The target was immunity protein 51 of a polymorphic toxin system from Mycobacteriaceae.

Target sequence: MDPFFLDDEDPASVALLLSTGDLTVDAAVEAHGHTPNGDFWTGVAEYLISNYRPDLSDVFEFDPEAGTFAAYGNRDQLLALADLMRPAVTDSDAIGALISTATAAGHEFDD

Starting nanobody, numbered sequentially along the chain: QVQLVESGGGLVQPGRSLRLSCAASGYTISNYYTAWYRQAPGKQRELVASISSYGSSYYADSVKGRFTISRDNGKNTVYLQMNSLKPEDTAVYYCNVYAQAYWGQGTQVTVSS

Here is the predicted structure of the unmutated complex.
Amino acid sequence: MDPFFLDDEDPASVALLLSTGDLTVDAAVEAHGHTPNGDFWTGVAEYLISNYRPDLSDVFEFDPEAGTFAAYGNRDQLLALADLMRPAVTDSDAIGALISTATAAGHEFDD
Amino acid sequence: QVQLVESGGGLVQPGRSLRLSCAASGYTISNYYTAWYRQAPGKQRELVASISSYGSSYYADSVKGRFTISRDNGKNTVYLQMNSLKPEDTAVYYCNVYAQAYWGQGTQVTVSS
Repeated sequence: MDPFFLDDEDPASVALLLSTGDLTVDAAVEAHGHTPNGDFWTGVAEYLISNYRPDLSDVFEFDPEAGTFAAYGNRDQLLALADLMRPAVTDSDAIGALISTATAAGHEFDD
Repeated sequence: QVQLVESGGGLVQPGRSLRLSCAASGYTISNYYTAWYRQAPGKQRELVASISSYGSSYYADSVKGRFTISRDNGKNTVYLQMNSLKPEDTAVYYCNVYAQAYWGQGTQVTVSS
């Protein structure tokens, strides 16, 4: 799960969480003109879902804050989302390529 | 730096099988999502299948049950096994690594009597 945290203490409200602002990739995000906050990472999640896992497009509730990415939904689908996002949150080349490609495709990051 | 080379396409009759390969260099396939897309003449490119860094798979409804995506980490290669091929599967097939930034040249699959 690293760097994600799955909060499943309440089975009626399972959440996937990412603390933002201290990731190794933050410098690459900023170099590409974005703020690596919860809204930015929500935009990353949405872009990746549309391109690789469109079956997940309507299954999450996102609740970002300045310091936190948060997604609520089914436990197994949240684990799939974490797997989908992990390269972007850990690999500066991956997130840099993602931002460039998504921007060229007209995707909006709400950061 | 990142290079993807597709192979394994060809002309086959309906009901037959093909196996496509996507040989990757410049990155390690087990660290990323890899996808197969296809584009038929006059149509937009569409997602066919994807495989996660863990090896879990997604399939478009039109190919589910007939196609299988897999990988061989030792060969740094992703495969698409295509069974029960139909004329509607005729397209150029492309593999793509994470974020759609890297594409191969494509391999043609033609399914016709």

Every structure and binding effect described here, however plausible, was computed rather than measured.

The first variant was Y33R+S56A. The binder's Y33, in CDR1, lay against target Y52, R53, D83 and L84, while S56 in CDR2 had no steady partner. The predicted grip was greatly loosened, and no reliable pose emerged. An arginine beside target R53 may have brought charge repulsion, though the two mutations were not separated.

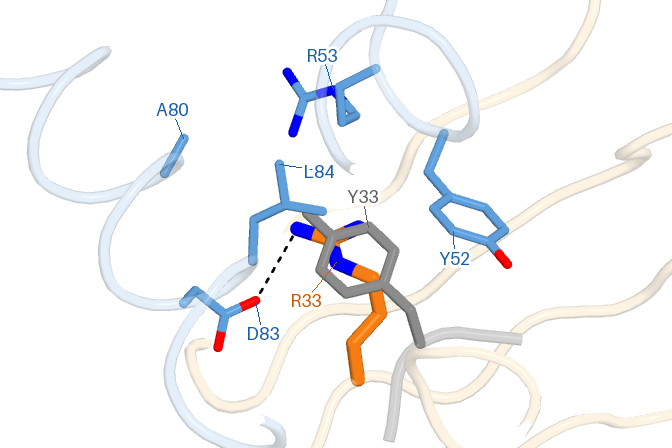
Y33R beside target Y52, R53, D83 and L84, with the old side chain gray, the new one orange and target residues blue. Only one of the repeated predictions is pictured each time, with dashes for its possible hydrogen bonds; the text counts only contacts that most of the models share.

Next came Y54D+Y98L. Y54 in CDR2 touched target D83 and hydrogen-bonded to R86. Y98 in CDR3 reached target L48, P87, A88 and L98, with hydrogen bonds to Y52 and the backbone of L84 and A88. The variant was probably indistinguishable from the starting design, which remained the running best. The leucine touched only target A94, D54 sat near the like-charged D83, and binder A101 gained target A97. The contacts did not explain why so much loss was tolerated.

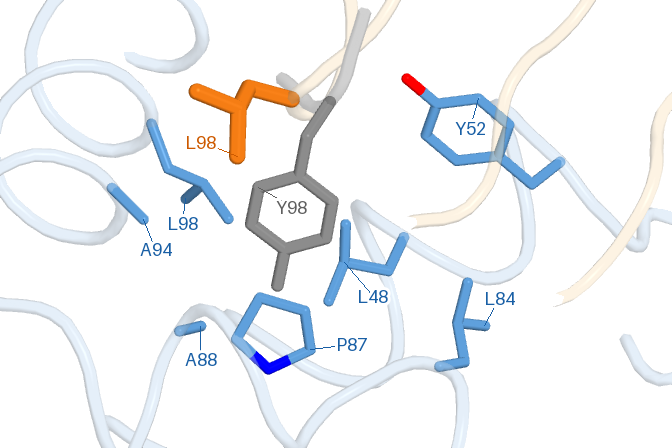
Y98L among target L48, Y52, P87, A88, A94 and L98.

Y58G+N96G removed a CDR2 ring lying across target R53, P54 and D55, and a CDR3 hydrogen bond to target Y52. With these mutations, predicted binding was greatly weakened, and the nanobody could not be placed with confidence. The glycines presumably cost both contact surface and backbone stiffness.

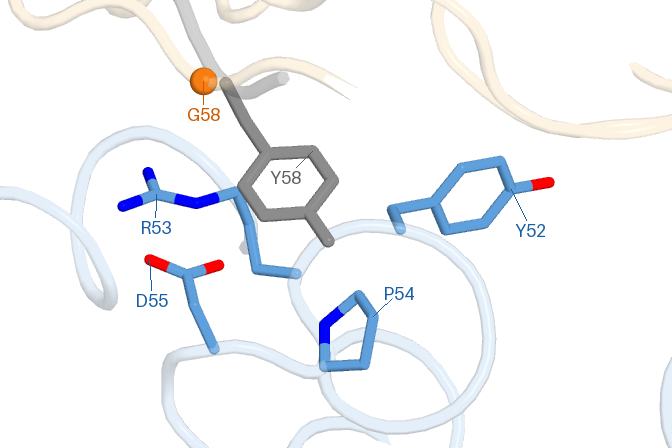
Y58G beside target Y52, R53, P54 and D55.

Y33F+Y98L altered the tyrosine against target Y52, R53, D83 and L84, along with the one reaching toward target L48 and A88. The modelled grip was loosened. F33 lost target D83, and the leucine at 98 touched only P87. Since Y98L had been tolerated in another pairing, suspicion fell tentatively on the missing hydroxyl at 33.

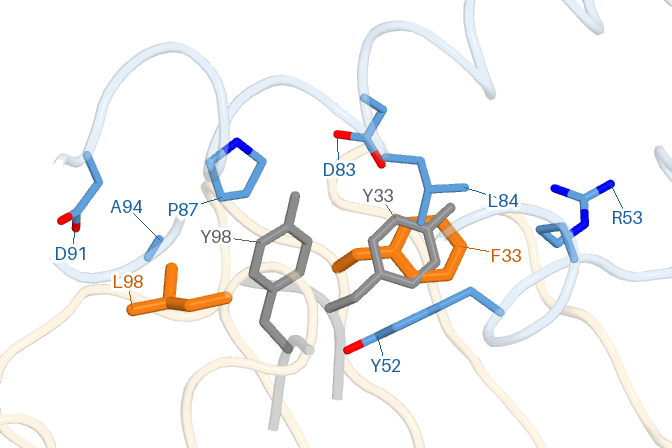
Y33F+Y98L with target Y52, R53, D83, L84 and P87.

A99M+Q100V changed two CDR3 residues, the alanine touching target L98 and the glutamine grazing T101. This variant was probably tighter than the running best, and replaced it. M99 met target A94, V100 brushed A97 and T101, and binder A101 settled against A97. Nonpolar side chains likely suited this alanine-rich helical face.

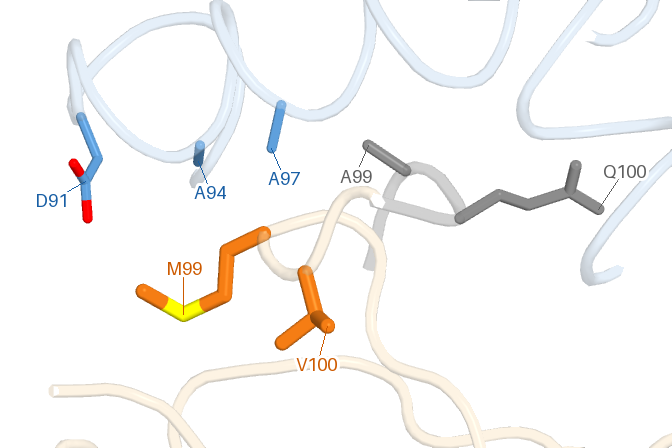
A99M+Q100V near target D91, A94 and A97, with the old binder laid onto the new pose.

Y33L+A35D replaced two CDR1 residues that touched target Y52, the tyrosine now also hydrogen-bonding to target R53. When they were introduced, computed binding fell sharply and no dependable pose remained. Burying a carboxylate against an aromatic ring is costly, so D35 was a plausible cause, although L33 may have contributed.

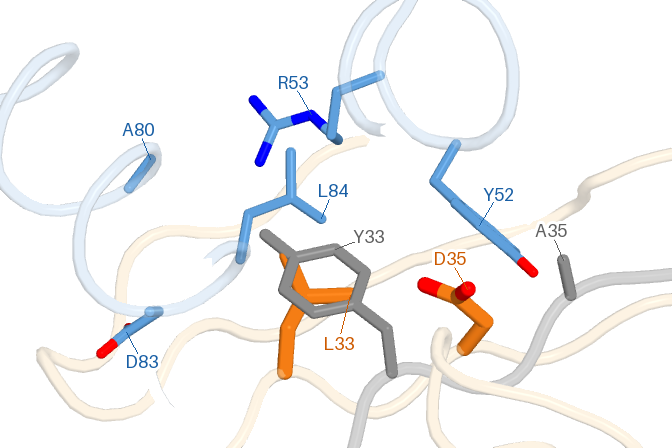
Y33L+A35D with target Y52, R53, D83 and L84.

T34V+M99V altered a CDR1 threonine that only skimmed target Y52 and the methionine on target A94. The predicted grip was tightened, making this the running best. V34 remained peripheral, while V99 touched target D93 and A94. The binder's Y27 gained a hydrogen bond to target D91, and its Y32 reached A94. The branched valines may have steadied the loops, but neither could be credited alone.

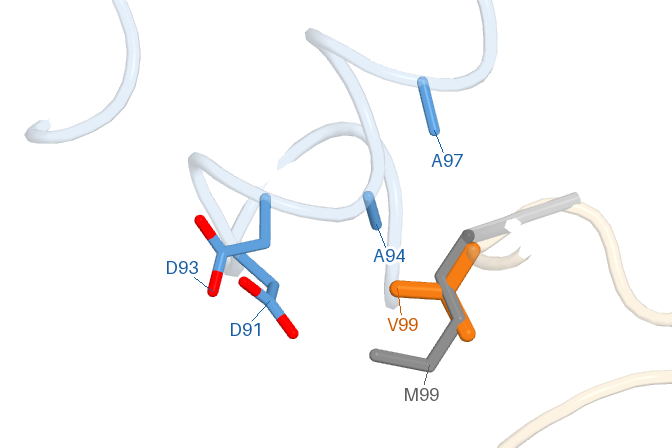
M99V near target D91, D93, A94 and A97.

Y33F+A101Y removed the hydroxyl from the ring bonded to target R53 and enlarged the CDR3 alanine resting on target A97. The variant was probably far looser than the running best. F33 lost R53, and Y101 found no steady partner. Binder V99 moved to target Y47 and Y52, while Y27, Y32 and S53 each gave up a contact, suggesting that the nanobody had been pushed out of its seat.

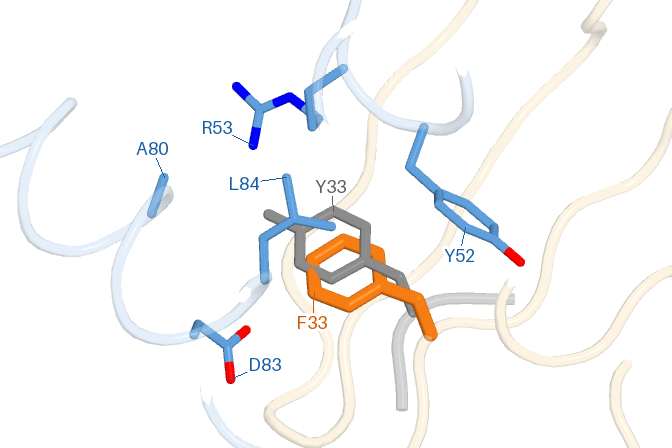
Y33F with target Y52, R53, A80, D83 and L84.

In Y32R+Y54H, the CDR1 tyrosine had touched target P87 and A94 and hydrogen-bonded to D91, while Y54 had rested on D83. Predicted binding was greatly weakened. R32 formed a salt bridge with target D91, but H54 scarcely reached D83, and binder Y27, Y33 and S53 lost contacts too. An exposed ion pair was apparently a poor exchange for the aromatic packing.

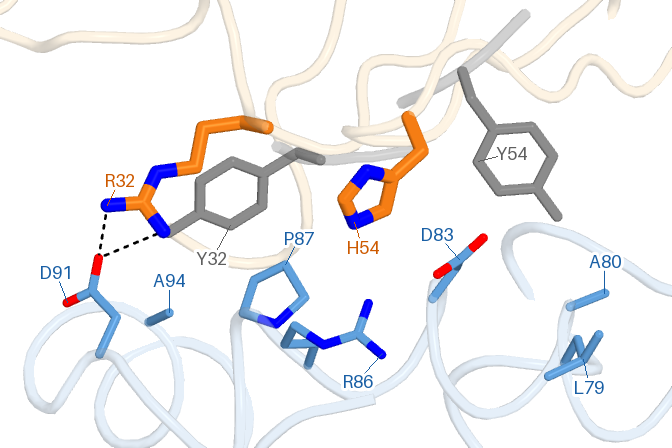
Y32R+Y54H with target D83, R86, P87, D91 and A94.

Y98G+A101P altered the tyrosine spanning target L48, Y52, P87, A88, A94 and L98, and the alanine on target A97. The modelled grip was loosened considerably. G98 kept only a backbone hydrogen bond to target Y52, and P101 stayed on A97. Binder V99 took over target L48, P87 and L98, but Y32 and S50 lost contacts. Glycine's flexibility or proline's constraint may have unsettled CDR3.

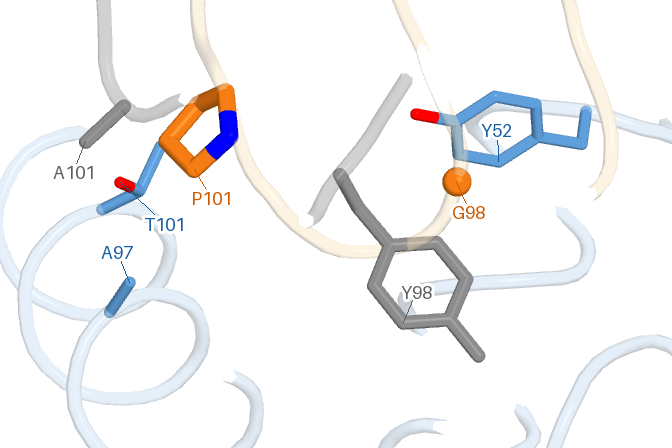
Y98G+A101P with target Y52, A97 and T101, the old binder laid onto the new pose.

Y33V+Y98A shortened both central tyrosines, one against target Y52, R53, D83 and L84, the other spread over the patch around target L48 and P87. The variant was probably tighter than the running best, and took its place. V33 kept target Y52 and L84, A98 and binder N96 nestled against Y52, and V99 reached L48 and P87. The binder's Y27 and Y32 lost their hydrogen bonds to target D91. The smaller pair seemingly let the nanobody close around target Y52, with V99 filling the vacated patch.

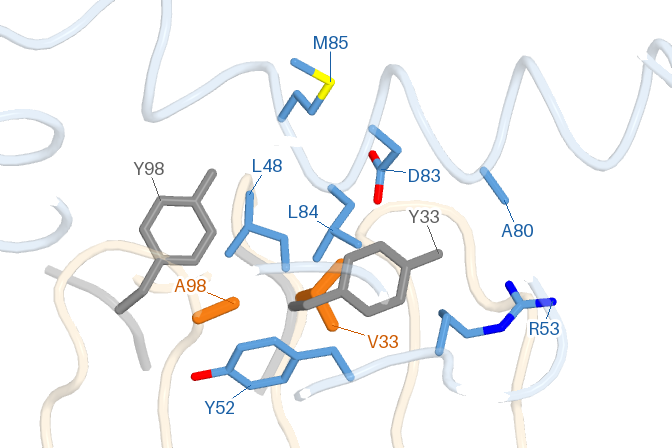
Y33V+Y98A with target L48, Y52, R53, D83 and L84.

S53V+V100R replaced a CDR2 serine that held target D83 through both side chain and backbone, and the valine now on target A94. With these mutations, computed binding was much weaker. V53 had no steady contact, while R100 kept A94 and made a salt bridge with target D91. The new ion pair probably could not repay the lost hydrogen bonds to D83.

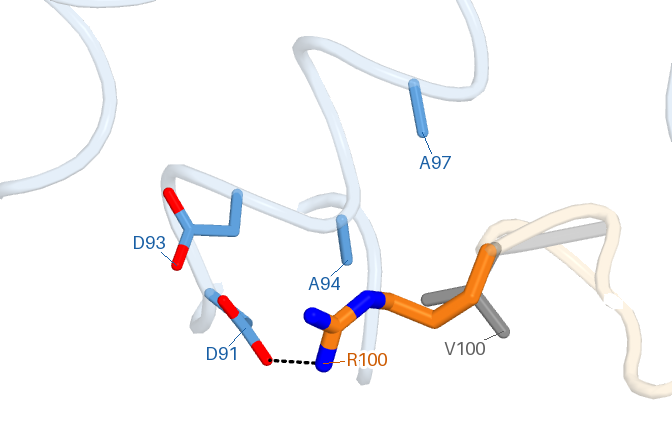
V100R with target D91, D93, A94 and A97.

A35V+Y58F altered the alanine against target Y52 and the ring over target R53, P54 and D55. The predicted grip was greatly loosened. Both new residues kept those partners, but binder V33 lost target Y52 and A101 lost T101. The extra bulk at 35 may have wedged the surfaces apart.

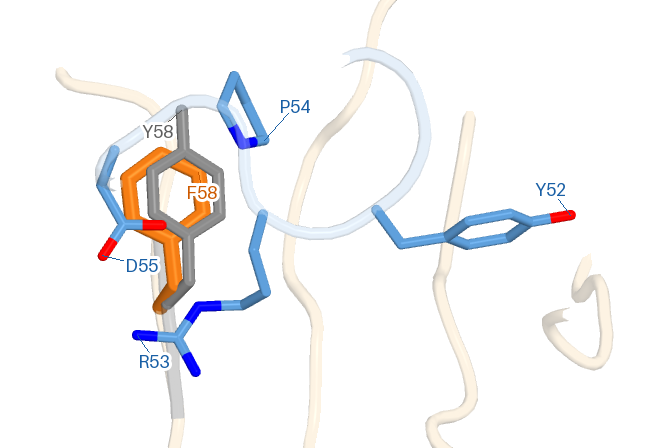
Y58F over target Y52, R53, P54 and D55.

Y58F+V100Y paired that same change over target R53, P54 and D55 with replacement of the valine on target A94. It was probably looser than the running best. F58 retained its partners, and Y100 touched target D93 and A94 and hydrogen-bonded to D91, so the contacts did not explain the decline. The milder loss hinted that A35V had added to the previous one.

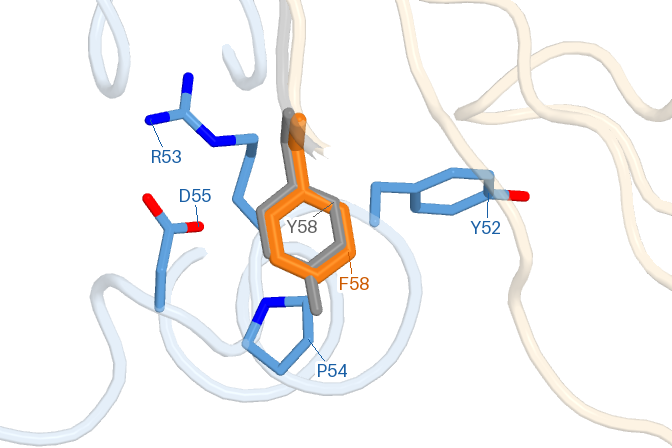
Y58F with target R53, P54 and D55, and nearby Y52.

A98G+V100T removed the methyl group on target Y52 and put a hydroxyl into the residue on target A94. When these were introduced, modelled binding dropped steeply. G98 hardly touched Y52, and T100 left A94 and merely brushed target A97. Both small nonpolar contacts may have mattered more than their size suggested.

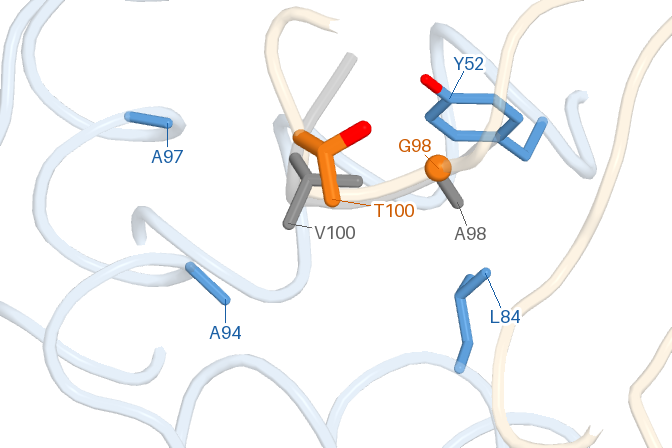
A98G+V100T with target Y52, L84, A94 and A97.

V33Y+A98L enlarged the valine on target Y52 and L84 and the alanine on Y52. The predicted grip was much loosened. Y33 recovered its old contacts, including the hydrogen bond to target R53, but the leucine made only a backbone bond to Y52. Binder S53 lost its backbone bond to target D83, N96 its packing against Y52, and V99 its contact with L48. The added bulk seemed to undo the close fit.

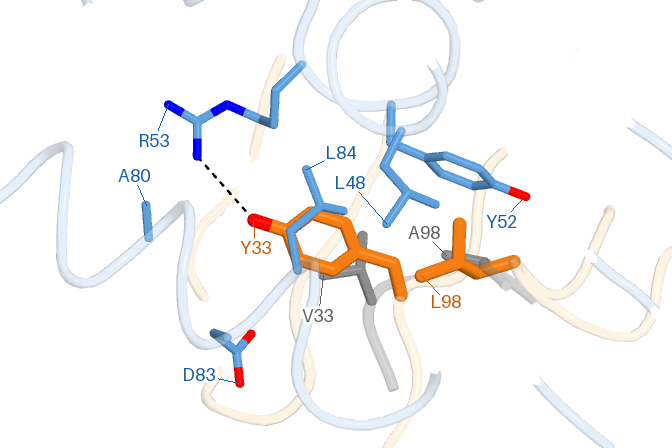
V33Y+A98L with target L48, Y52, R53, D83 and L84.

S52G+A98V changed a CDR2 serine that by now only grazed target D83, and the alanine on target Y52. The variant was probably far looser than the running best. G52 still grazed D83 and V98 still touched Y52, but binder V33 and N96 lost their packing on that ring, with V33 shifting to D83, and A101 left target T101. Crowding at 98 or a more flexible CDR2 could have been responsible.

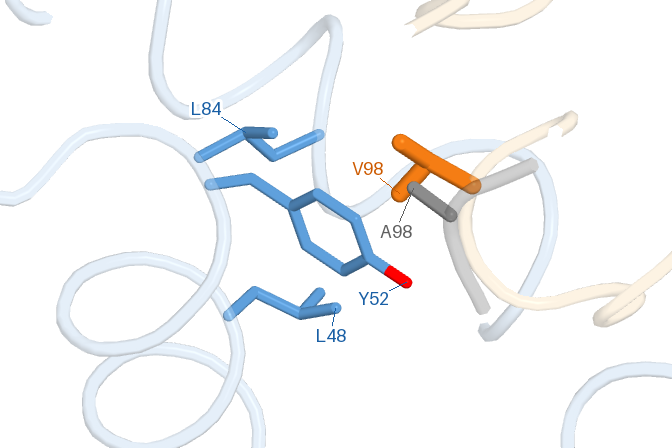
A98V with target L48, Y52 and L84.

In Y32D+Y54M, the first tyrosine had rested on target P87, while the second touched target D83 and hydrogen-bonded to the backbone of A80. Computed binding was greatly weakened. D32 scarcely met P87, and M54 kept D83 but lost A80. Binder S56 gained a hydrogen bond to target R53, while S53 lost its backbone bond to D83. A carboxylate was likely a poor cover for proline, and methionine had no hydroxyl to offer.

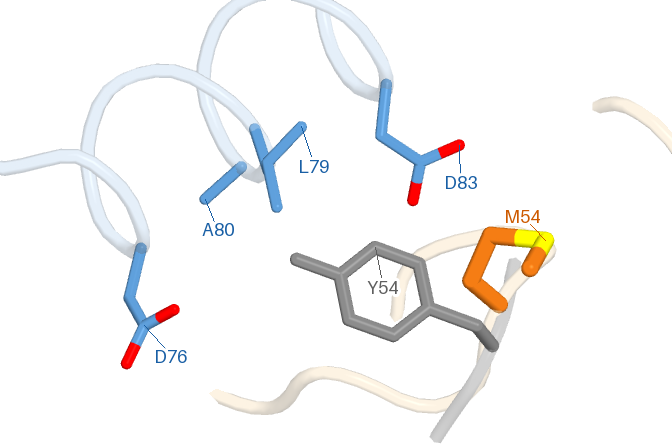
Y54M with target D76, L79, A80 and D83.

Y54F+A98Q altered the tyrosine bonded to the backbone of target A80 and the alanine on target Y52. The predicted grip was loosened markedly. F54 kept target D83 but lost the A80 bond. Q98 touched Y52 and hydrogen-bonded to the backbone of target L84, while binder V99 lost target L48, P87 and A88. The longer side chain had probably displaced V99 from its patch.

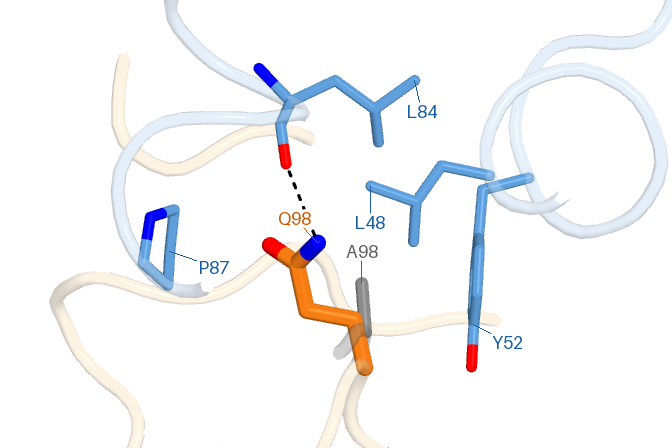
A98Q with target L48, Y52, L84 and P87.

The best design overall was therefore the one reached with Y33V+Y98A. It carried Y33V+T34V+Y98A+A99V+Q100V relative to the start, had a confidently modelled interface and was predicted to bind far better.

Final sequence: QVQLVESGGGLVQPGRSLRLSCAASGYTISNYVVAWYRQAPGKQRELVASISSYGSSYYADSVKGRFTISRDNGKNTVYLQMNSLKPEDTAVYYCNVAVVAYWGQGTQVTVSS

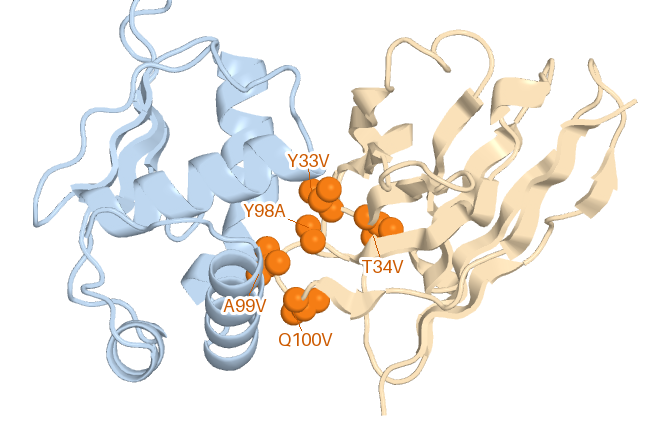
The final complex, with the target pale blue, the binder pale orange and the side chains that differ from the start as orange spheres.

The predictions favored a binder that fitted closely around target Y52, with small nonpolar residues at binder positions 33, 35 and 98 (valine, alanine and alanine) and asparagine at 96 both touching and hydrogen-bonding to it. Framework L47 added packing, while Y37 and S50 bonded to the backbone of target N51 and Y52. With alanine at 98, the binder's V99 covered the hydrophobic patch of target L48, P87, A88, A94 and L98, and V100 and A101 continued along that helical face. Around this core, the predictions favored keeping the binder's S53 on target D83, and its tyrosines at 32, 54 and 58 against target P87, the A80 and D83 region, and the R53 to D55 loop, respectively.

Since every mutation came paired, the cautions remained inferences. In the final setting, the predictions disfavored glycine or anything larger than alanine at binder position 98, bulk or charge at 35, and loss of the hydrogen bonds from 53 and 54. Variants that gained salt bridges or hydrogen bonds to target D91 while giving up contacts elsewhere fared poorly, and a snug nonpolar fit appeared to count for more than additional polar contacts at the rim.